# Mutating a nanobody against a Weissella copper-binding protein

A phenylalanine near the start of the target chain is the only aromatic residue in a site made of strands, loops and a stretch of helix. The target is a copper-binding protein from Weissella, possibly just one domain of it, and the binder is a 114-residue nanobody. All structures and binding effects described here are computed, not measured.

Target sequence: MANFKVTMQLDDLSCPSCMIKIQKALTGQPGLSKLNVLFNASKIKLVLDDTANNIENIQNILNHLGYPVQKVTVKE

Starting nanobody: QVQLVESGGGLVQAEGSLRLSCLVSGDDISDFLLGWYRQAPGKQREFVARILSSRHTRYADSVRGRFTISKDNSKKTLYLQMGSLQPEDTAVYYCRLEQSPYYWGQGTQVTVSS

Structure prediction before any mutation:
């Protein structure tokens, strides 16, 4: 099994539309499940299928949207 | 802040074996997602293998069944056991921390002669 629990720490989110943008961008990506955008903590939690996607691709998507990822934590 | 230092490369004959090591700085690497990549002359760097734990490994199709990735948390060391080596495995091999912030090692040369 290639599934990880992933937590990404972002810069402080300041706008309500930020959650919607992030959710829309990531919902379309293969290999992501249990996506949870935590506005008050400025974190994203998800489960990643490493055979279908990777952390670097997700991080690049967020960076291009203007939401730089500061730290990534992974767990089995 | 994380440093990765590869060793164990060298010249080996075809069908031979070689074990690469990557020493990872830090107090605890048990939660580090670590990988091996390689770059052959004139080619782009390509994925070889990745590990979080003994139950969570992934291999490129080209090396599956011949290479084994492992991680010794107590020695803070990532390994790549390479068997049944062929000349097309000749490359500079890099270890990498696969999570932000990403870090690369300096690389170690593996040359497989026929």
């Amino acid at each position: 099994m290639a599934n990880f629990k992933v937590t990404m720490q972002l810069d402080d989110l300041s706008c309500p539309s930020c959650m919607i943008k992030i959710q829309k961008a990531l919902t379309g990506q293969p290999g992501l499940s249990k996506l949870n955008v935590l506005f008050n903590a400025s974190k994203i939690k998800l489960v990643l299928d490493d055979t279908a996607n990777n952390i670097e691709n997700i991080q690049n998507i967020l960076n291009h949207l203007g939401y730089p990822v500061q730290k990534v934590t992974v767990k089995e | 802040q994380v440093q990765l230092v590869e060793s164990g490369g060298g010249l080996v004959q075809a069908e031979g074996s070689l074990r690469l090591s990557c020493l990872v700085s830090g107090d605890d690497i048990s939660d580090f997602l670590l990988g091996w990549y390689r770059q052959a002359p004139g080619k782009q760097r390509e994925f070889v293998a990745r590990i979080l734990s003994s139950r969570h490994t992934r291999y490129a199709d080209s090396v599956r069944g011949r290479f084994t990735i492992s991680k010794d948390n107590s020695k803070k060391t990532l390994y790549l056991q390479m068997g049944s080596l062929q000349p097309e495995d000749t490359a500079v091999y890099y270890c990498r921390l696969e999570q932000s912030p990403y870090y690369w090692g300096q690389g170690t040369q593996v040359t497989v002669s026929s």

Residues are numbered sequentially along each chain, not by an antibody scheme. The starting nanobody is the best design so far, although the prediction cannot place it reliably on the target.

## Leu33 to Phe

Leu33 to Phe in the binder's CDR1, compared with the starting design, is predicted to reduce affinity. The mutation trades a branched aliphatic side chain for a larger, rigid ring. Neither design docks convincingly, so no particular contact can be blamed.

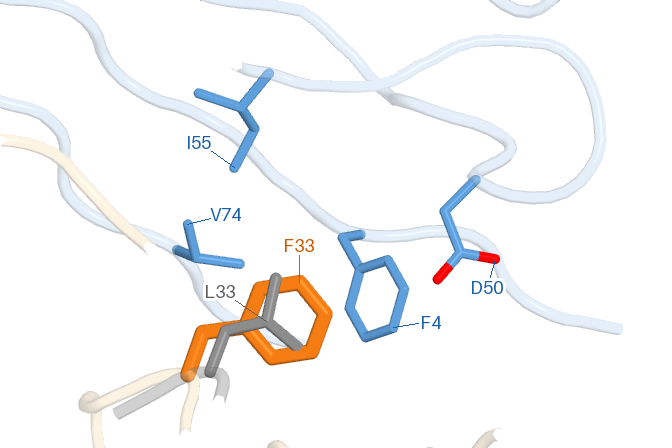
Leu33 to Phe with target Phe4, Ile55 and Val74, showing the old side chain in gray, the new one in orange and target residues in blue. In every panel, a dashed line is a polar contact in that particular model; the discussion ignores those that don't recur across predictions.

## Asp31 to Leu

In predicted binding, the Asp31 to Leu mutant is about unchanged. Replacing this CDR1 carboxylate with a hydrophobic group of similar size leaves the binder's placement uncertain, and the mutation is not kept.

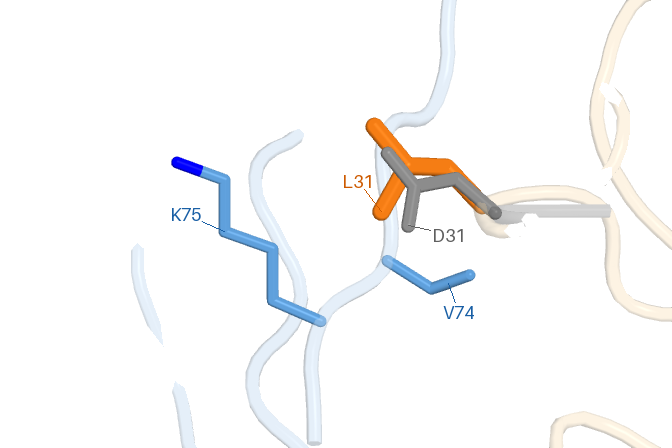
Asp31 to Leu with target Val74 and Lys75.

## Leu33 to Met

The Leu33 to Met mutant is expected to bind less strongly. A flexible, unbranched chain thus joins the aromatic ring in falling short of leucine at this CDR1 position. There are no dependable contacts to explain why.

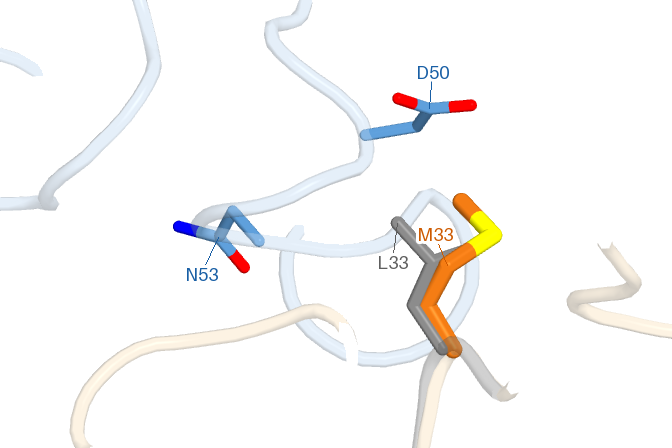
Leu33 to Met with target Asp50 and Asn53, the old binder laid onto the new pose.

## Arg96 to His

With Arg96 to His, the modelled binder holds the target less firmly. Histidine shortens this side chain at the base of CDR3 and removes most of its positive charge. Both versions lack a settled position on the target, leaving the cause open.

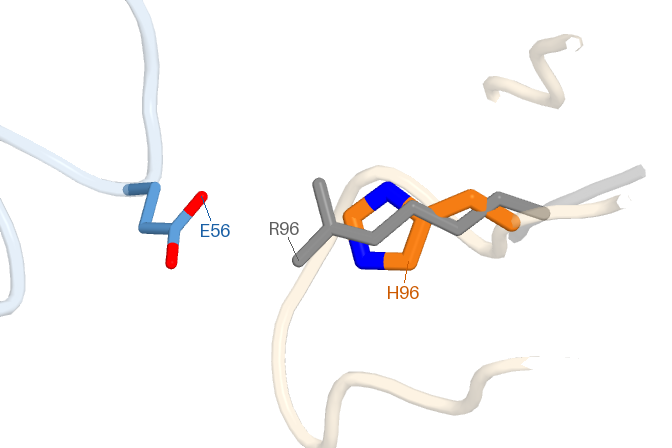
Arg96 to His with target Glu56.

## Leu52 to Phe

The binder with Leu52 to Phe underperforms the best design so far in predicted binding. This CDR2 position stays hydrophobic but gains bulk, and no reliable binding arrangement emerges.

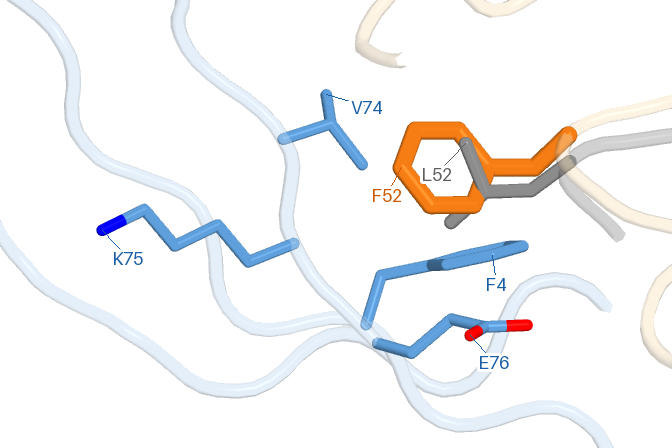
Leu52 to Phe with target Phe4, Val74, Lys75 and Glu76.

## Arg55 to Gln

Arg55 to Gln is predicted to roughly preserve affinity. Glutamine removes a positive charge from CDR2 while remaining able to form hydrogen bonds. With both complexes poorly defined, the tie says little about this residue's role, and arginine stays.

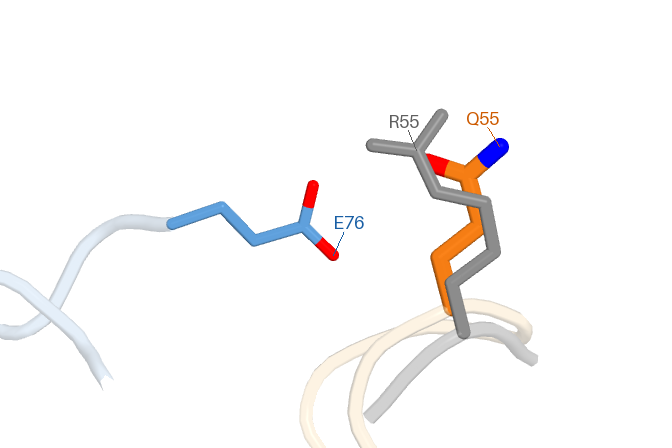
Arg55 to Gln with target Glu76.

## Leu52 to Glu

Computed binding is impaired in the Leu52 to Glu mutant. A carboxylate is costly to bury where a hydrocarbon once sat, but the docking is too uncertain to show whether that happens to this CDR2 residue.

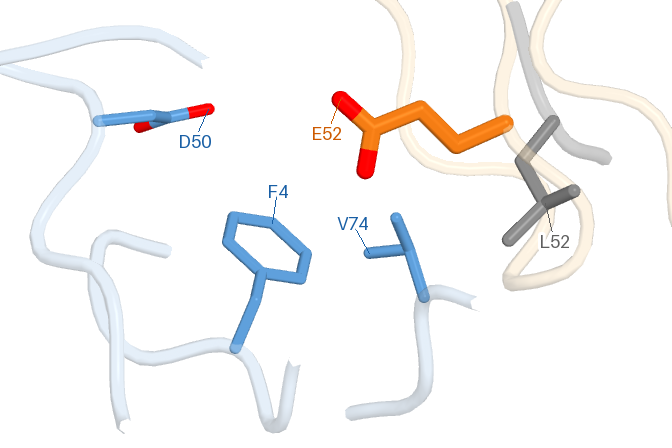
Leu52 to Glu with target Phe4, Asp50 and Val74, the old binder laid onto the new pose.

## Ser53 to Asp

The Ser53 to Asp mutant probably binds less strongly, according to the prediction. A small neutral side chain in CDR2 becomes negatively charged. Neither residue has an identifiable partner on the target.

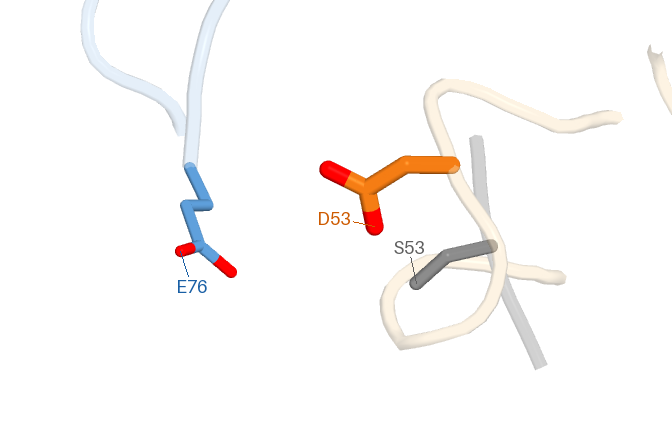
Ser53 to Asp with target Glu76.

## Arg50 to Asp

With Arg50 to Asp, the binder's predicted hold on the target loosens. The mutation reverses a charge at the start of CDR2 and shortens the side chain considerably. The complex remains unresolved, so these effects cannot be told apart.

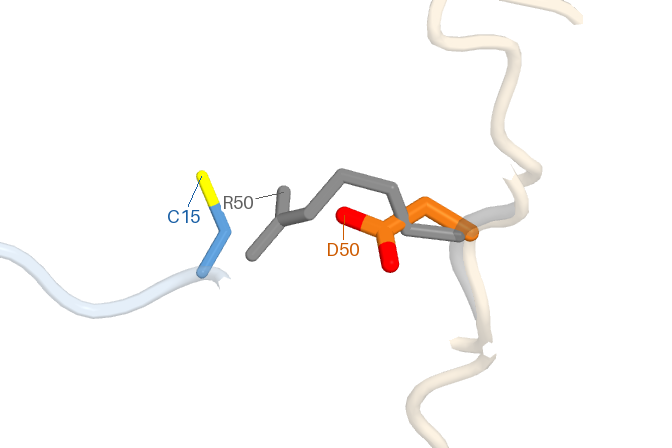
Arg50 to Asp with target Cys15, the old binder laid onto the new pose.

## Arg50 to Thr and Glu98 to Asp

The binder with Arg50 to Thr and Glu98 to Asp is computed to fall behind the best design so far. CDR2 loses a positive charge and an acidic CDR3 side chain shortens. No trustworthy contacts appear, and either mutation could be responsible.

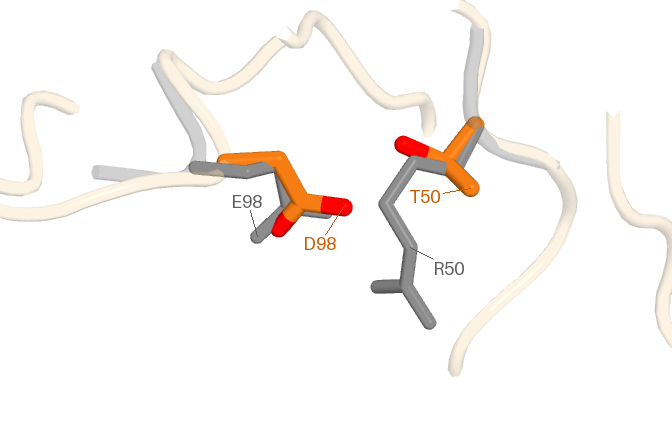
Arg50 to Thr and Glu98 to Asp, the old binder laid onto the new pose, with no target residue close enough to draw.

## Ser53 to Ala

Ser53 to Ala is predicted to lower affinity. Only a hydroxyl is removed from CDR2. Since aspartate also does worse, a neutral polar group may be preferred here, though no well-defined interface backs that inference.

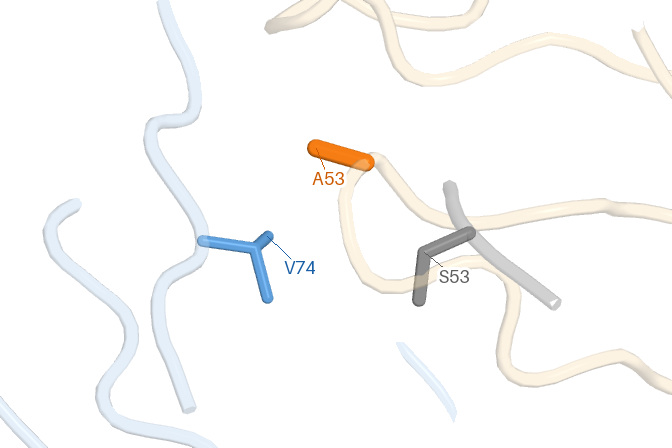
Ser53 to Ala with target Val74, the old binder laid onto the new pose.

## Leu52 to Met

In modelled binding, the Leu52 to Met mutant is weaker, and its placement remains doubtful. Methionine is close to leucine in size and hydrophobicity. Taken with phenylalanine and glutamate, it suggests that leucine's branched shape matters in CDR2.

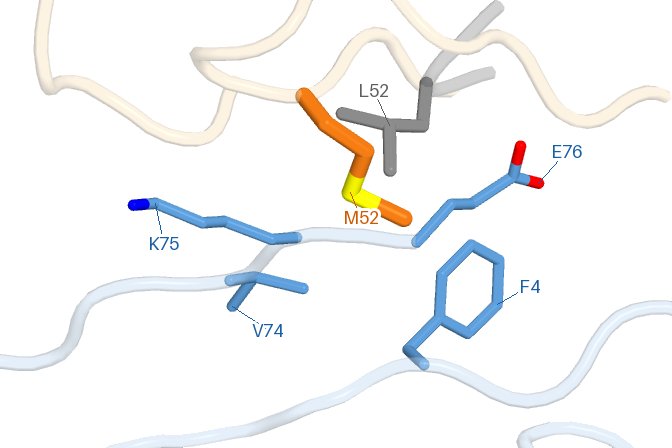
Leu52 to Met with target Phe4, Val74, Lys75 and Glu76.

## Phe32 to Tyr and Gln99 to Phe

The mutant with Phe32 to Tyr and Gln99 to Phe is expected to bind more strongly, and it becomes the best design so far. Where the starting binder has no dependable placement, this one settles onto the target. Tyr32 in CDR1 rests against the target's strand residues Lys71 and Thr73.

Phe99 in CDR3 lies against target Ile55, Glu56 and Gln59 on the helix and Val72 on the strand, and its backbone hydrogen-bonds to Gln59. An aromatic ring plausibly suits the two aliphatic residues and the carbon stems of their polar neighbors. The mutations arrive together, however, so neither can take the credit alone.

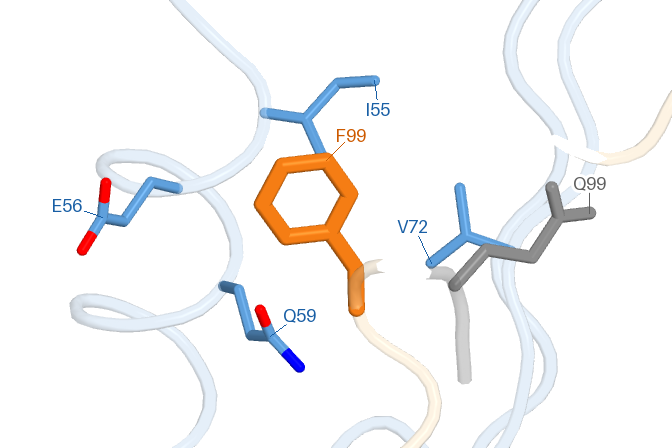
Gln99 to Phe with target Ile55, Glu56, Gln59 and Val72, the old binder laid onto the new pose.

## Asp31 to Trp

With Asp31 to Trp, the modelled binder holds the target far less firmly. In the best design so far, the binder's Asp31 makes a backbone-to-backbone hydrogen bond with target Val74. With tryptophan, the whole docking arrangement becomes uncertain.

Tryptophan has the same backbone groups, so its bulk may keep CDR1 from approaching the strand. That would fit the tolerance of the smaller leucine, although leucine was tried in a binder with no settled placement. Aspartate stays.

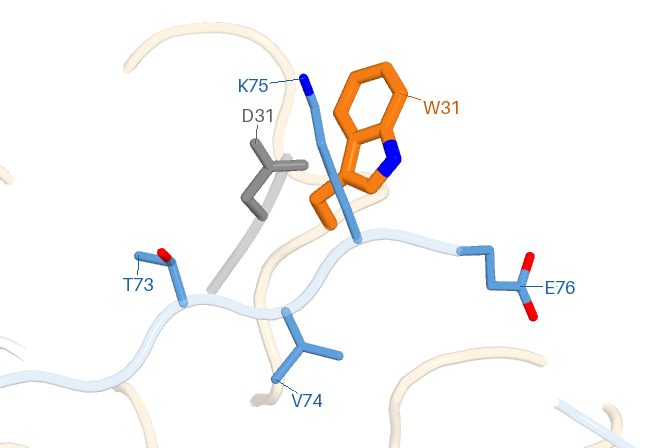
Asp31 to Trp with target Thr73, Val74, Lys75 and Glu76.

## Pro101 to Gln

The binder with Pro101 to Gln is predicted to outbind the best design so far by a wide margin, and the mutation is carried forward. Pro101 in CDR3 leans on target Gln70. Gln101 instead sits against target Pro68 and forms a backbone-to-backbone hydrogen bond with Val69. Proline lacks a backbone NH and restricts the chain, so removing it may matter more than adding glutamine's side chain.

Other contacts shift too. The binder's Ser100 gains a hydrogen bond to the backbone of target Gln70, Tyr102 gains one to target Asp11, and Asp27 in CDR1 forms a salt bridge with target Lys71. Meanwhile the binder's Tyr32 leaves Lys71, and Phe99 gives up both its contact with Val72 and its hydrogen bond to Gln59. The new polar network appears to outweigh these losses.

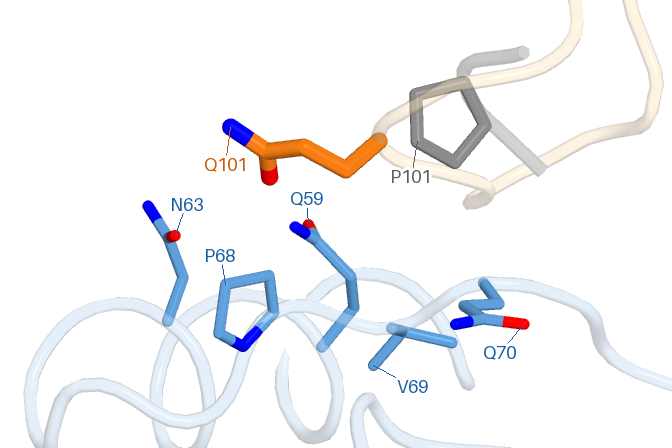
Pro101 to Gln with target Gln59, Asn63, Pro68, Val69 and Gln70.

## Leu33 to Ile and Leu52 to Val

Leu33 to Ile with Leu52 to Val, compared with the best design so far, is predicted to reduce affinity. In CDR1, Leu33 only grazes target Ile55, whereas Ile33 sits against target Val74, and the binder's Tyr32 regains its contact with Lys71. In CDR2, Leu52 covers target Phe4 and Val74, but the shorter Val52 loses Phe4 and only brushes Val74.

Poorer coverage of this hydrophobic patch could explain the decline, though the two mutations are not separated. Both leucines are retained.

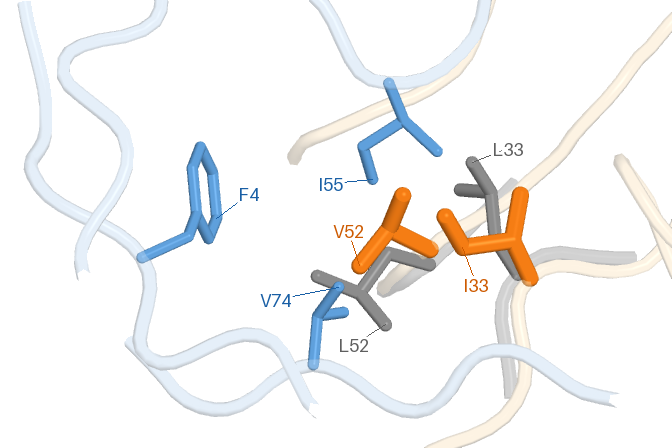
Leu33 to Ile and Leu52 to Val with target Phe4, Ile55 and Val74.

## His56 to Arg

Predicted binding is severely impaired in the His56 to Arg mutant. The binder's His56, in CDR2, rests against target Phe4, while the arginine version can no longer be placed with confidence. A compact ring probably fits against the phenylalanine better than a long, charged chain does. Histidine is kept.

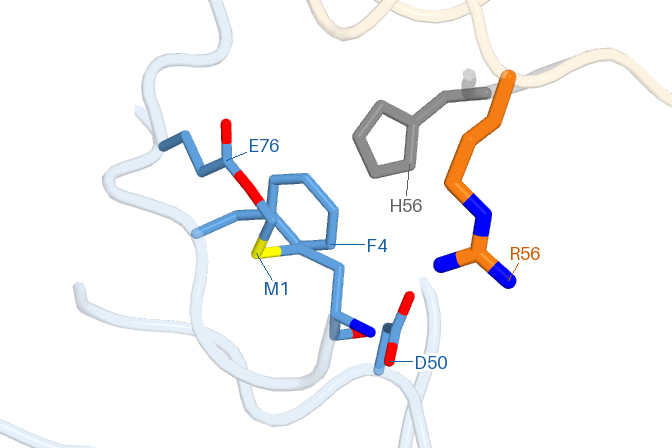
His56 to Arg with target Met1, Phe4, Asp50 and Glu76, the mutant laid onto the earlier design's pose.

## Ser53 to Asn

The Ser53 to Asn mutant is expected to bind more strongly and becomes the best design so far. Ser53 in CDR2 has no consistent contact with the target, and Asn53 only just reaches target Glu76, which hardly explains the gain. A neutral amide can donate hydrogen bonds near an acid, whereas aspartate would be repelled and alanine offers no polar group. This reading is tentative, since those two were tried in the starting design.

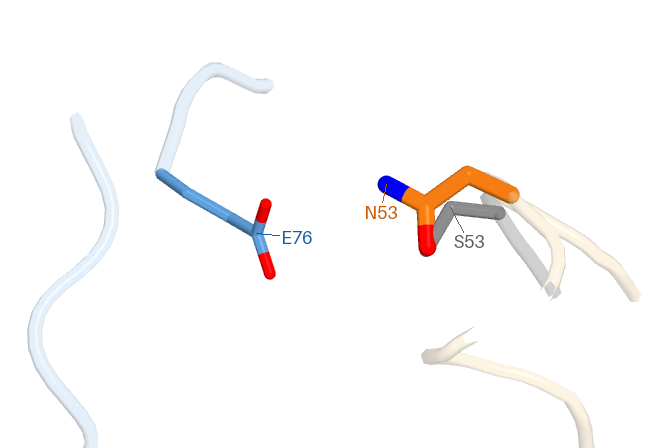
Ser53 to Asn with target Glu76.

## What the target wants from a binder

The best design overall carries Phe32 to Tyr, Ser53 to Asn, Gln99 to Phe and Pro101 to Gln. Its predicted binding is far better than that of the starting nanobody, and its interface is modelled with confidence.

Final nanobody: QVQLVESGGGLVQAEGSLRLSCLVSGDDISDYLLGWYRQAPGKQREFVARILNSRHTRYADSVRGRFTISKDNSKKTLYLQMGSLQPEDTAVYYCRLEFSQYYWGQGTQVTVSS

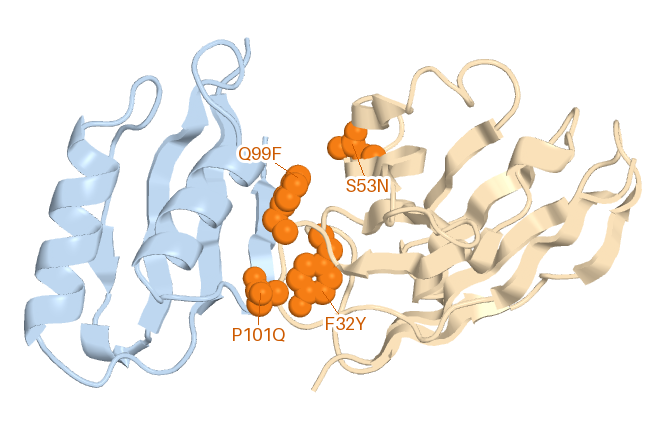
The whole final complex, with the target in pale blue, the binder in pale orange and side chains that differ from the start as orange spheres.

The predictions favor a binder that follows the target's surface from Pro68 to Glu76 and pairs with its backbone, through binder Gln101 at Val69 and binder Asp31 at Val74. In CDR3, they favor the aromatic Phe99 against the target helix, a small hydrogen-bonding Ser100, a free backbone NH at position 101, and Tyr102 reaching target Asp11. The binder's Val2, Leu97 and Tyr103 surround target Lys71, while Tyr32, introduced together with Phe99, covers Thr73.

Charges are complementary in the final model, with binder Asp27 and Asp31 meeting target Lys71 and Lys75. Target Glu76 takes a salt bridge from binder Arg55 and a hydrogen bond from His56, with the neutral Asn53 alongside. The hydrophobic patch favors leucines at binder positions 33 and 52 against Val74, and the histidine ring at 56 against Phe4.

The predictions most clearly disfavor tryptophan at binder position 31, arginine at 56 and proline at 101. On less certain structural evidence, they also argue against replacing either leucine, putting aspartate or alanine at 53, or giving up the arginines at 50 and 96.